# Minibinder mutations against a ribosomal subunit interface protein

The starting design was a 68-residue minibinder modelled against a ribosomal subunit interface protein from a Patescibacteria bacterium.

Target sequence: MNIYFQTKSVEINQREKNFMAHRLYLFNTFFSWDTNAYIDIERTRPSHHGDDLYYVSIKIDDPQNQYFTEEYQENIRKAFDQAYRDMFRVVRSHRNKSRNLARRAGAKIKKLLKKRR

Starting design: MTDDELREALRKASAKGSLSLEVGEPNADGRSDALVPVRDENGDTIQYMAYNNLTAEQIEIIREAAAQ

The predicted pose of the binder on its target:
Amino acid sequence: MNIYFQTKSVEINQREKNFMAHRLYLFNTFFSWDTNAYIDIERTRPSHHGDDLYYVSIKIDDPQNQYFTEEYQENIRKAFDQAYRDMFRVVRSHRNKSRNLARRAGAKIKKLLKKRR
Amino acid sequence: MTDDELREALRKASAKGSLSLEVGEPNADGRSDALVPVRDENGDTIQYMAYNNLTAEQIEIIREAAAQ
């Protein structure tokens, strides 16, 4: 997996990037070695509240599908943790659907071949 | 992944910045996970390459590329 960071109006130190990269490494078992993942991080300044919000998005490019999650929270870690959990749920849900479809198709073909011969 | 695919990925990354290698502990098969940060001219990490279950030979391919 290739992991890319993009930041806007915020600085992320090496330790923070390493933490996020190691968390995304857990997805490596679901994807090919050349899969691309993108982490976008932005500090926003809502004029109405005066408090900073932090945006984190995670995008994973699979050859057939694109997975995307995003969160706004009071700090980067909380936003990343929520976007990460959402990503894990989406990837697992889609993976289970694809396995079920492939298993059903394979079983159909095997049954038809046996019946004809 | 082939060794040639790994070399090509490392070549492309080296064109973007300097490489370093973080290697995990070998498993029972002698294979290791690896994280390869790519740093630009300002020292910022712009990319990580994350590989699992690499052979010792593949780890040495990365180590050689990072030494350039």

The binder's third strand paired with the target's N-terminal strand, with backbone hydrogen bonds from binder Y48 and A50 to target I3 and M1. The Y48 side chain lay among target I3, F5, K17, N18 and A21. Binder D33 and L35 rested against the target's helical surface, while binder M1 and E5 met the target's loop residue W33.

All structures here were predicted, and every verdict on binding was computed from them rather than measured. Each candidate was made from, and compared with, the best design so far, called the reference. Mutations always refer to the binder.

## 1. D33N and L35M

I'd call D33N with L35M a predicted winner for binding. Loop residue 33 kept its contact with target Y25 and added a hydrogen bond to it. On the second strand, leucine had touched target A21 and H22, and methionine reached Y25 as well. Its longer, flexible side chain plausibly suited that aromatic surface, though neither mutation was tested alone. This candidate became the reference.

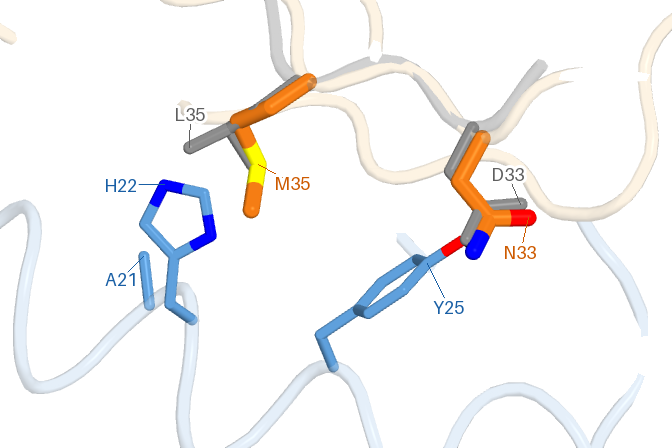
L35M and D33N beside target A21, H22 and Y25, with old side chains gray, new ones orange and target residues blue. Only one of the repeated predictions is pictured each time, with dashes for its possible hydrogen bonds; the text follows the consensus of the predictions, so the two can differ.

## 2. M35Q and T45Q

The predicted annotation for M35Q with T45Q was strongly affinity-reducing. Binder M35 had covered target A21, H22 and Y25, and T45, in a loop, had hydrogen-bonded to target Q14 and K17. The candidate could not be placed reliably, so its contacts were unknown. A polar amide may have fitted the methionine's site poorly, but either mutation could have been responsible.

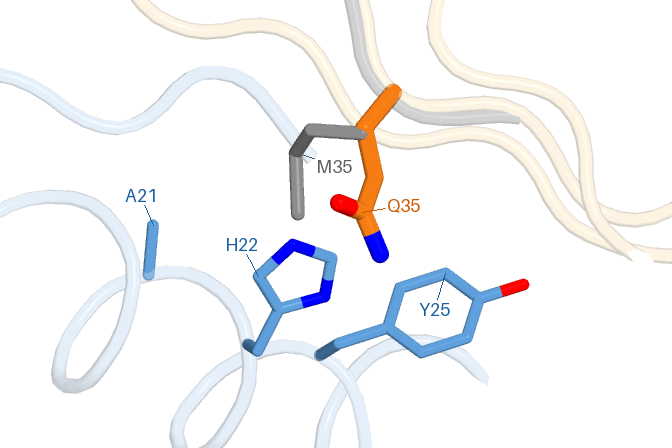
M35Q laid onto the reference pose, near target A21, H22 and Y25.

## 3. Y51N

With Y51N, engagement with the target was expected to be badly impaired. This third-strand position kept its backbone hydrogen bond to target Y25 and gained contact with target W33, while binder Q47 lost its hydrogen bond to target Y4. Those shifts hardly explained so large a drop; the tyrosine ring may have supported the binder's own fold.

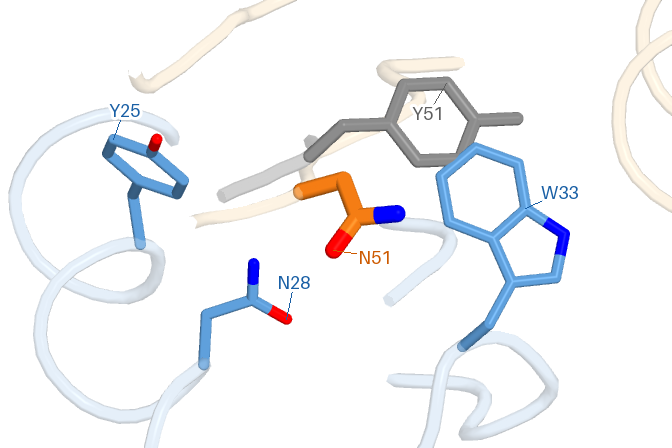
Y51N with target Y25, N28 and W33.

## 4. E22M and M35P

I'd call E22M with M35P a heavy loser for predicted binding. On the first strand, binder E22 had hydrogen-bonded to target H22, whereas methionine only grazed N18 and H22. Proline at 35 kept contact with target Y25 but lost A21 and H22. Proline also lacks the backbone NH used in strand pairing, making it a plausible but unproven culprit.

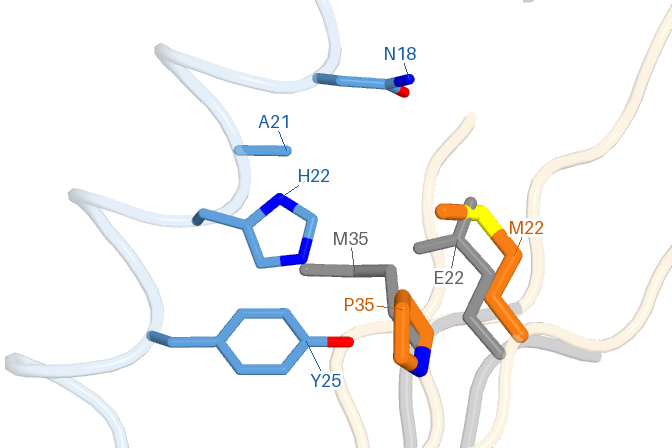
M35P and E22M near target N18, A21, H22 and Y25.

## 5. E22W and Y48F

E22W with Y48F was annotated as affinity-neutral in the prediction. Tryptophan gave up the hydrogen bond to target H22 and scarcely reached it. Phenylalanine preserved the strand pairing and the contacts with target F5, K17, N18 and A21, but without a hydroxyl it lost the hydrogen bonds to N18. Binder Q47 and N52 also let go of target N2 and Y25, respectively. The ring appeared sufficient in this combination, and the reference stayed.

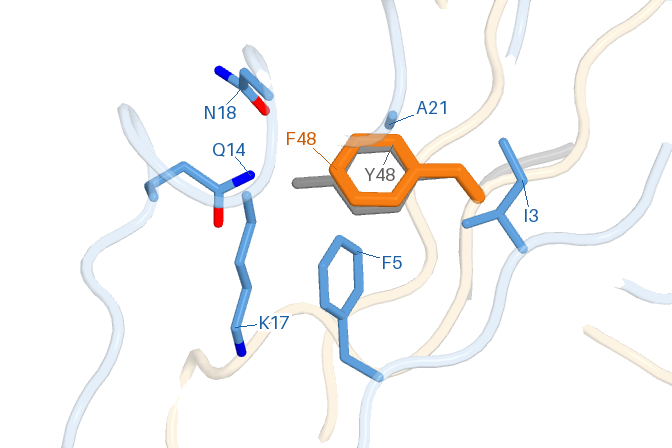
Y48F among target I3, F5, Q14, K17, N18 and A21.

## 6. D44E

On taking D44E, the binder was predicted to keep about the same engagement. The loop aspartate had only brushed target Q14, while the longer glutamate formed a salt bridge with target K17. Binder N52 lost contact with target Y25. Exposed salt bridges often yield little because water competes for the charges, which may have applied here. The mutation was not kept.

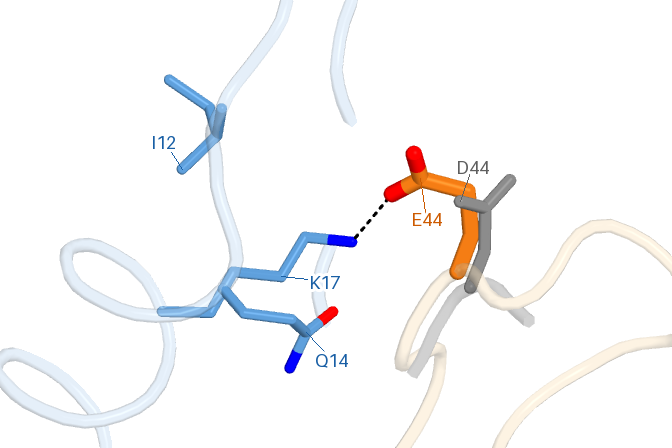
D44E near target I12, Q14 and K17.

## 7. E5W

I'd call E5W a loser for predicted binding, by a wide margin. Both side chains at this first-helix position lay against target W33. Binder M1 lost its own contact with W33, while binder Y48 gained one with target I3. The new ring may have displaced M1, but the contacts left the size of the loss unexplained.

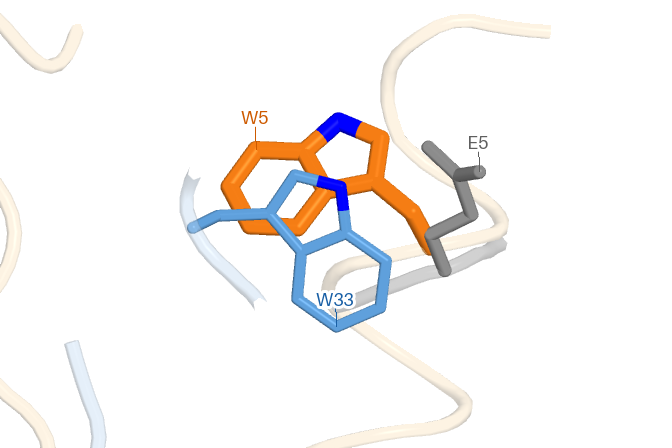
E5W beside target W33.

## 8. E22T and Y48H

The computed annotation for E22T with Y48H was sharply affinity-reducing, and no dependable pose emerged. Binder E22 had bonded to target H22, and Y48 had bridged the target's strand and helix. Since candidate 5 had tolerated losing E22, the smaller, more polar histidine ring was the likelier cause, although it was not isolated.

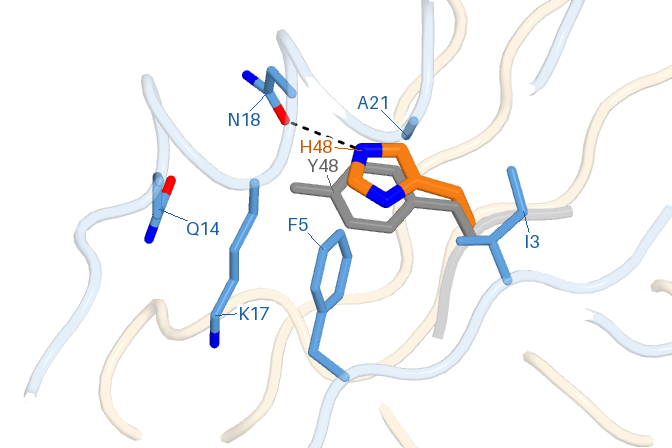
Y48H with target I3, F5, Q14, K17, N18 and A21.

## 9. M35S and D44Q

With M35S and D44Q, modelled engagement was severely impaired, and the binder's position was uncertain. Binder D44 had made only glancing contact with target Q14. Serine was probably too short to cover target A21, H22 and Y25 as methionine had, though D44Q could have contributed.

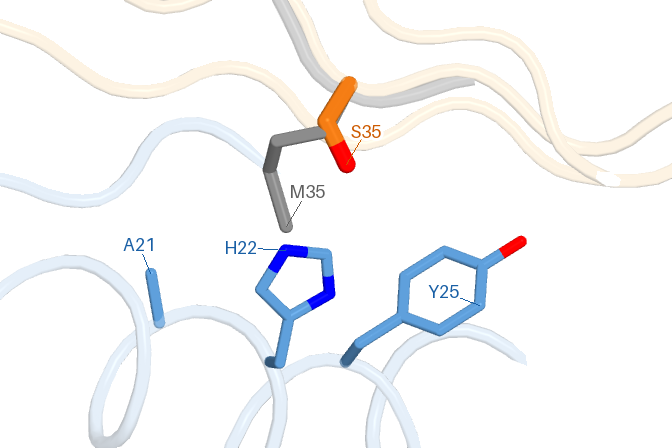
M35S overlaid on the reference pose, beside target A21, H22 and Y25.

## 10. E5F and T45W

I'd call E5F with T45W a major predicted loser. Binder E5 had rested on target W33, and T45 had bonded to target Q14 and K17; the candidate gave no trustworthy pose for comparison. Another aromatic at 5 echoed candidate 7, and tryptophan at 45 may have crowded a polar site. Their effects could not be separated.

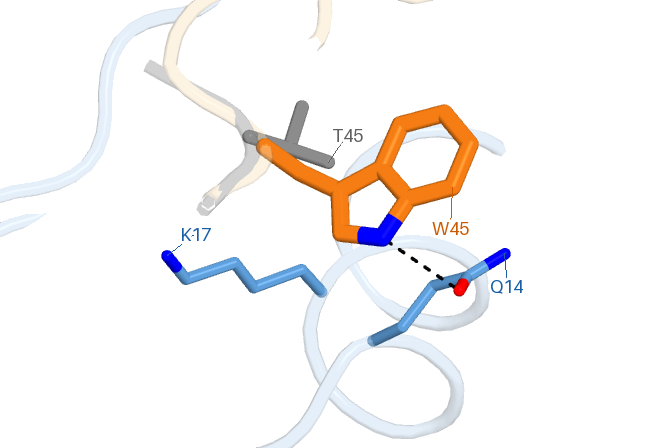
T45W near target Q14 and K17.

## 11. P37K

P37K earned a predicted annotation of affinity-enhancing. The second-strand proline had made no consistent target contact, whereas lysine hydrogen-bonded to target N18. Binder Y48 also gained contact with target I3. The benefit could have come from lysine's reach or from relieving the strand of a proline. This candidate became the reference.

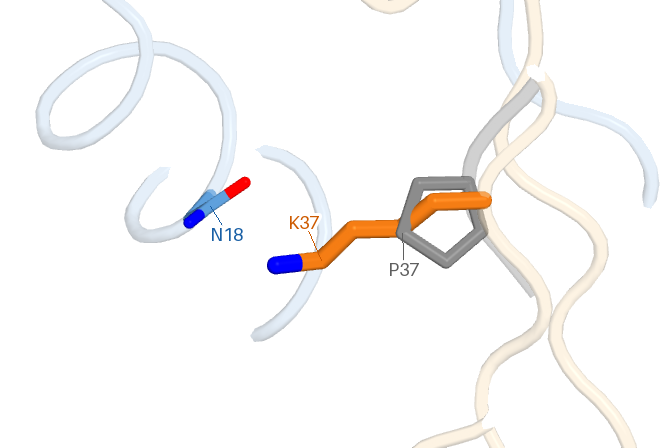
P37K beside target N18.

## 12. N33D and D44E

With N33D and D44E, engagement was expected to be preserved. In this reference, binder N33 simply leaned on target Y25; aspartate did so too and added a hydrogen bond. E44 again replaced a faint contact with target Q14 by a salt bridge to K17. Position 33 seemed to accept either amide or acid, hinting that L35M had mattered more in candidate 1. Neither mutation was kept.

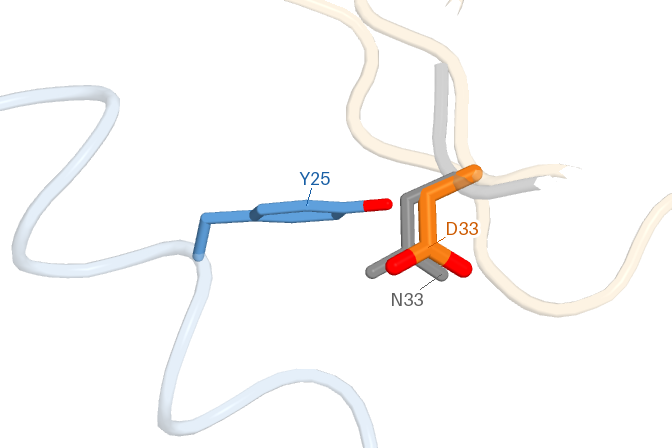
N33D next to target Y25.

## 13. A9M and Y48F

I'd call A9M with Y48F a substantial loser in the predictions. On the first helix, alanine had hardly reached target W33, while methionine pressed against it. F48 kept the pairing and packing but lost the hydrogen bonds to target N18. Because Y48F had been tolerated in candidate 5, bulk at 9 was a suspect, though the hydroxyl could have mattered more in this background.

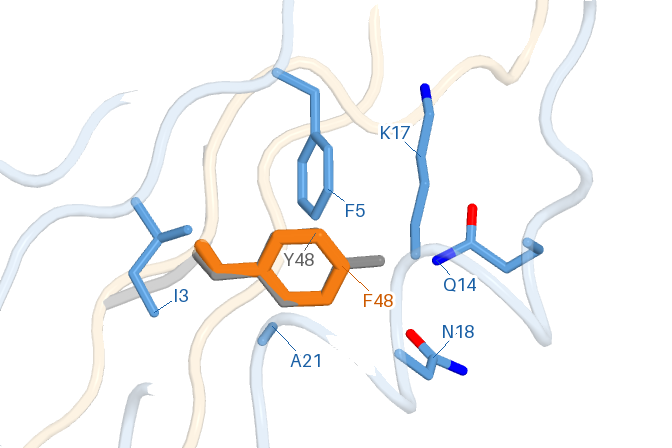
Y48F surrounded by target I3, F5, Q14, K17, N18 and A21.

## 14. A9T

The modelled annotation for A9T was affinity-neutral. Threonine turned alanine's marginal contact with target W33 into a firmer one. A modest increase in size apparently fitted but offered no advantage, and the reference was unchanged.

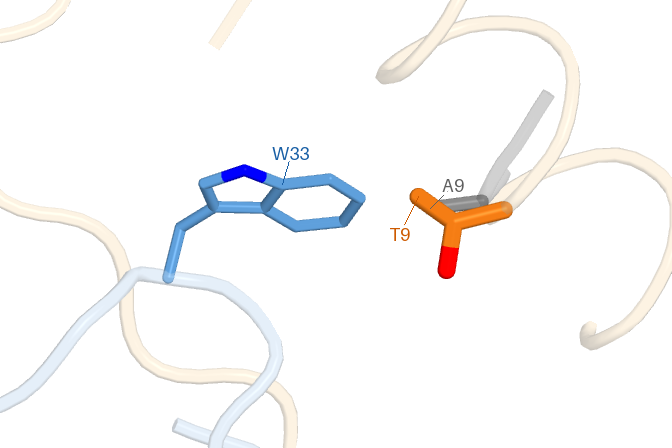
A9T beside target W33.

## 15. E5V

Once the binder took on E5V, its predicted engagement was greatly impaired. Valine still touched target W33, so the contacts did not explain the result. Tryptophan, phenylalanine and valine at 5 had all appeared in much poorer candidates, suggesting that glutamate's charge or its support for the helix mattered more than added hydrophobicity.

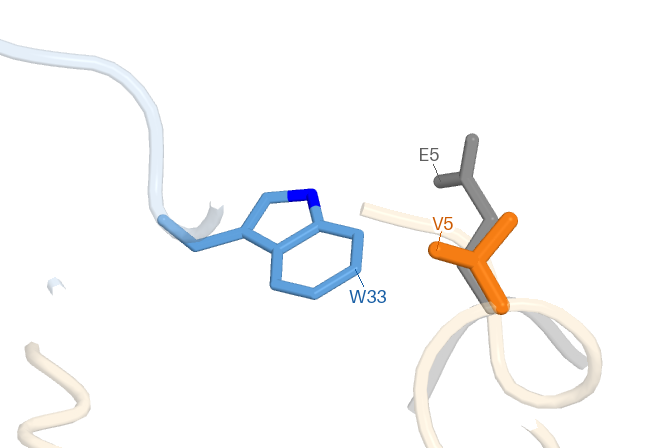
E5V next to target W33.

## 16. R39L and A50S

I'd call R39L with A50S a winner for predicted binding. Position 39, on the second strand, had no persistent target contact before or after. Serine at 50 kept the backbone pairing with target M1 and hydrogen-bonded to target N28, which alanine had reached only through its backbone. Its contact with target Y25 disappeared, as did binder K37's bond to target N18. A small hydroxyl plausibly suited N28's amide, but R39L could have helped indirectly. Both mutations entered the reference.

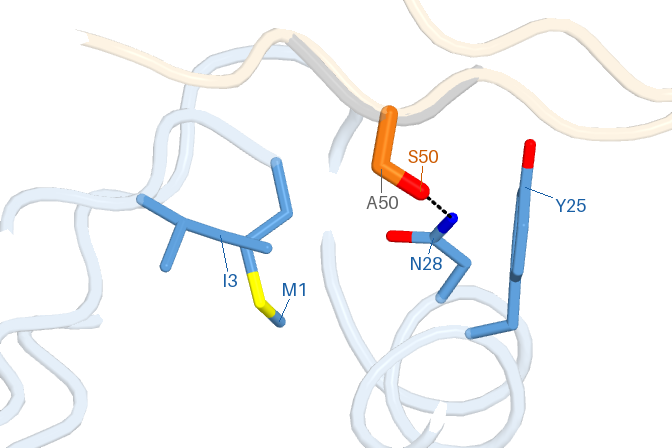
A50S with target M1, I3, Y25 and N28.

## 17. E22P and Y48R

The prediction marked E22P with Y48R as strongly affinity-reducing and left the pose unresolved. Proline removed the side chain that had bonded to target H22 and may have distorted the binder's first strand. Arginine replaced the ring between target I3, F5 and A21 with a positive charge near target K17. Either could have been disruptive.

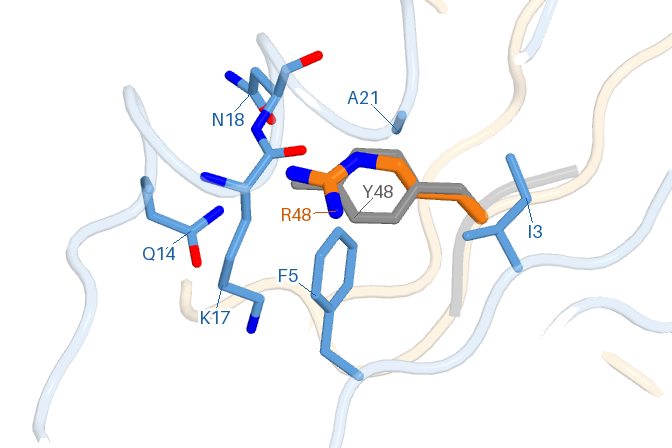
Y48R laid onto the reference pose, among target I3, F5, Q14, K17, N18 and A21.

## 18. N33W and M49Y

With N33W and M49Y, engagement was predicted to be heavily impaired, with no credible placement. Binder N33 had rested against target Y25, and binder M49, on the third strand, had skimmed target M1 and N2. Either new ring might have crowded the interface or disturbed the fold.

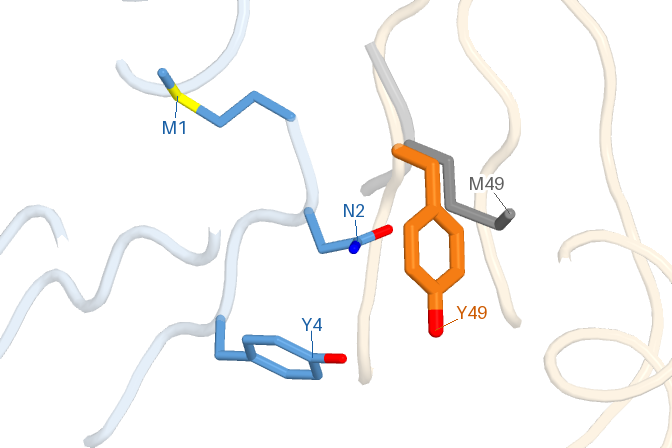
M49Y superimposed on the reference pose, near target M1, N2 and Y4.

## 19. A34Y

I'd call A34Y a big loser for computed binding. The backbone of binder A34, on the second strand, had hydrogen-bonded to target Y25, and the candidate yielded no reliable pose. Tyrosine may have been too large to leave that backbone in place.

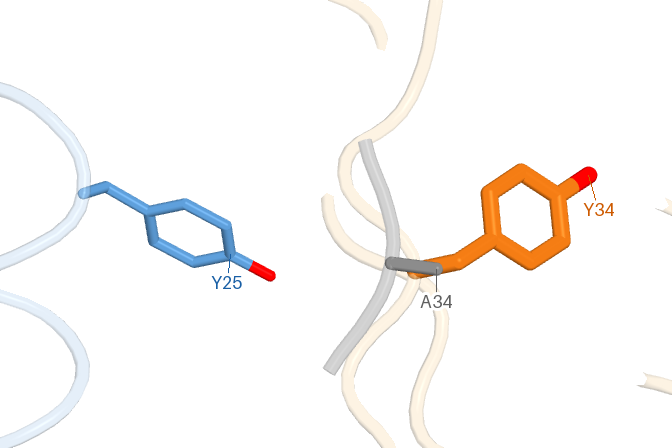
A34Y laid onto the reference pose, beside target Y25.

## The best design

Candidate 16 was the best overall, carrying D33N, L35M, P37K, R39L and A50S. It was predicted to bind far better than the starting design, with a confidently modelled interface.

Final design: MTDDELREALRKASAKGSLSLEVGEPNADGRSNAMVKVLDENGDTIQYMSYNNLTAEQIEIIREAAAQ

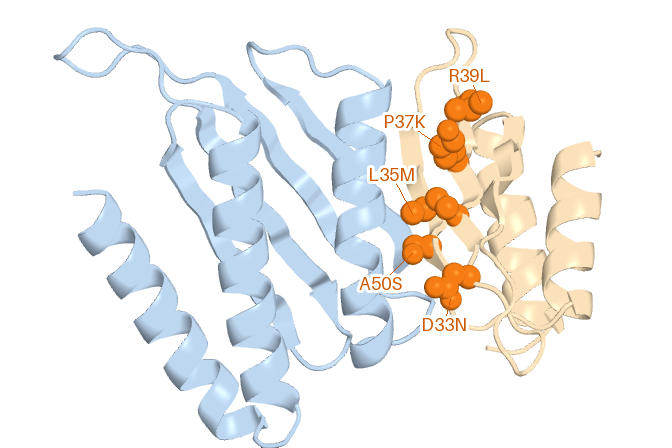
The whole final complex, with the target pale blue, the binder pale orange and side chains that differ from the start as orange spheres.

## What the target wants from a binder

The predictions favored a binder strand paired with target M1 and I3 through positions 50 and 48. Position 48 suited tyrosine, its ring lying between the target's strand and helix and its hydroxyl bonding to N18; phenylalanine held up in only one combination. Along the helix, the preferred design placed methionine at 35 over target A21, H22 and Y25, with a small polar residue at 33 and alanine at 34. Polar binder residues completed the interface: S50 and N52 met target N28, T45 met Q14 and K17, Q47 met N2 and Y4, and E22 met H22. Lysine was preferred to proline at 37, even though its bond to target N18 did not persist.

The clearest things to avoid, each predicted to weaken binding alone, were tryptophan or valine at 5, tyrosine at 34 and asparagine at 51. Paired mutations also argued against polar residues or proline at 35, histidine or arginine at 48, and larger residues at 45. An extra salt bridge from 44 or closer contact with target W33 from 9 brought no predicted gain.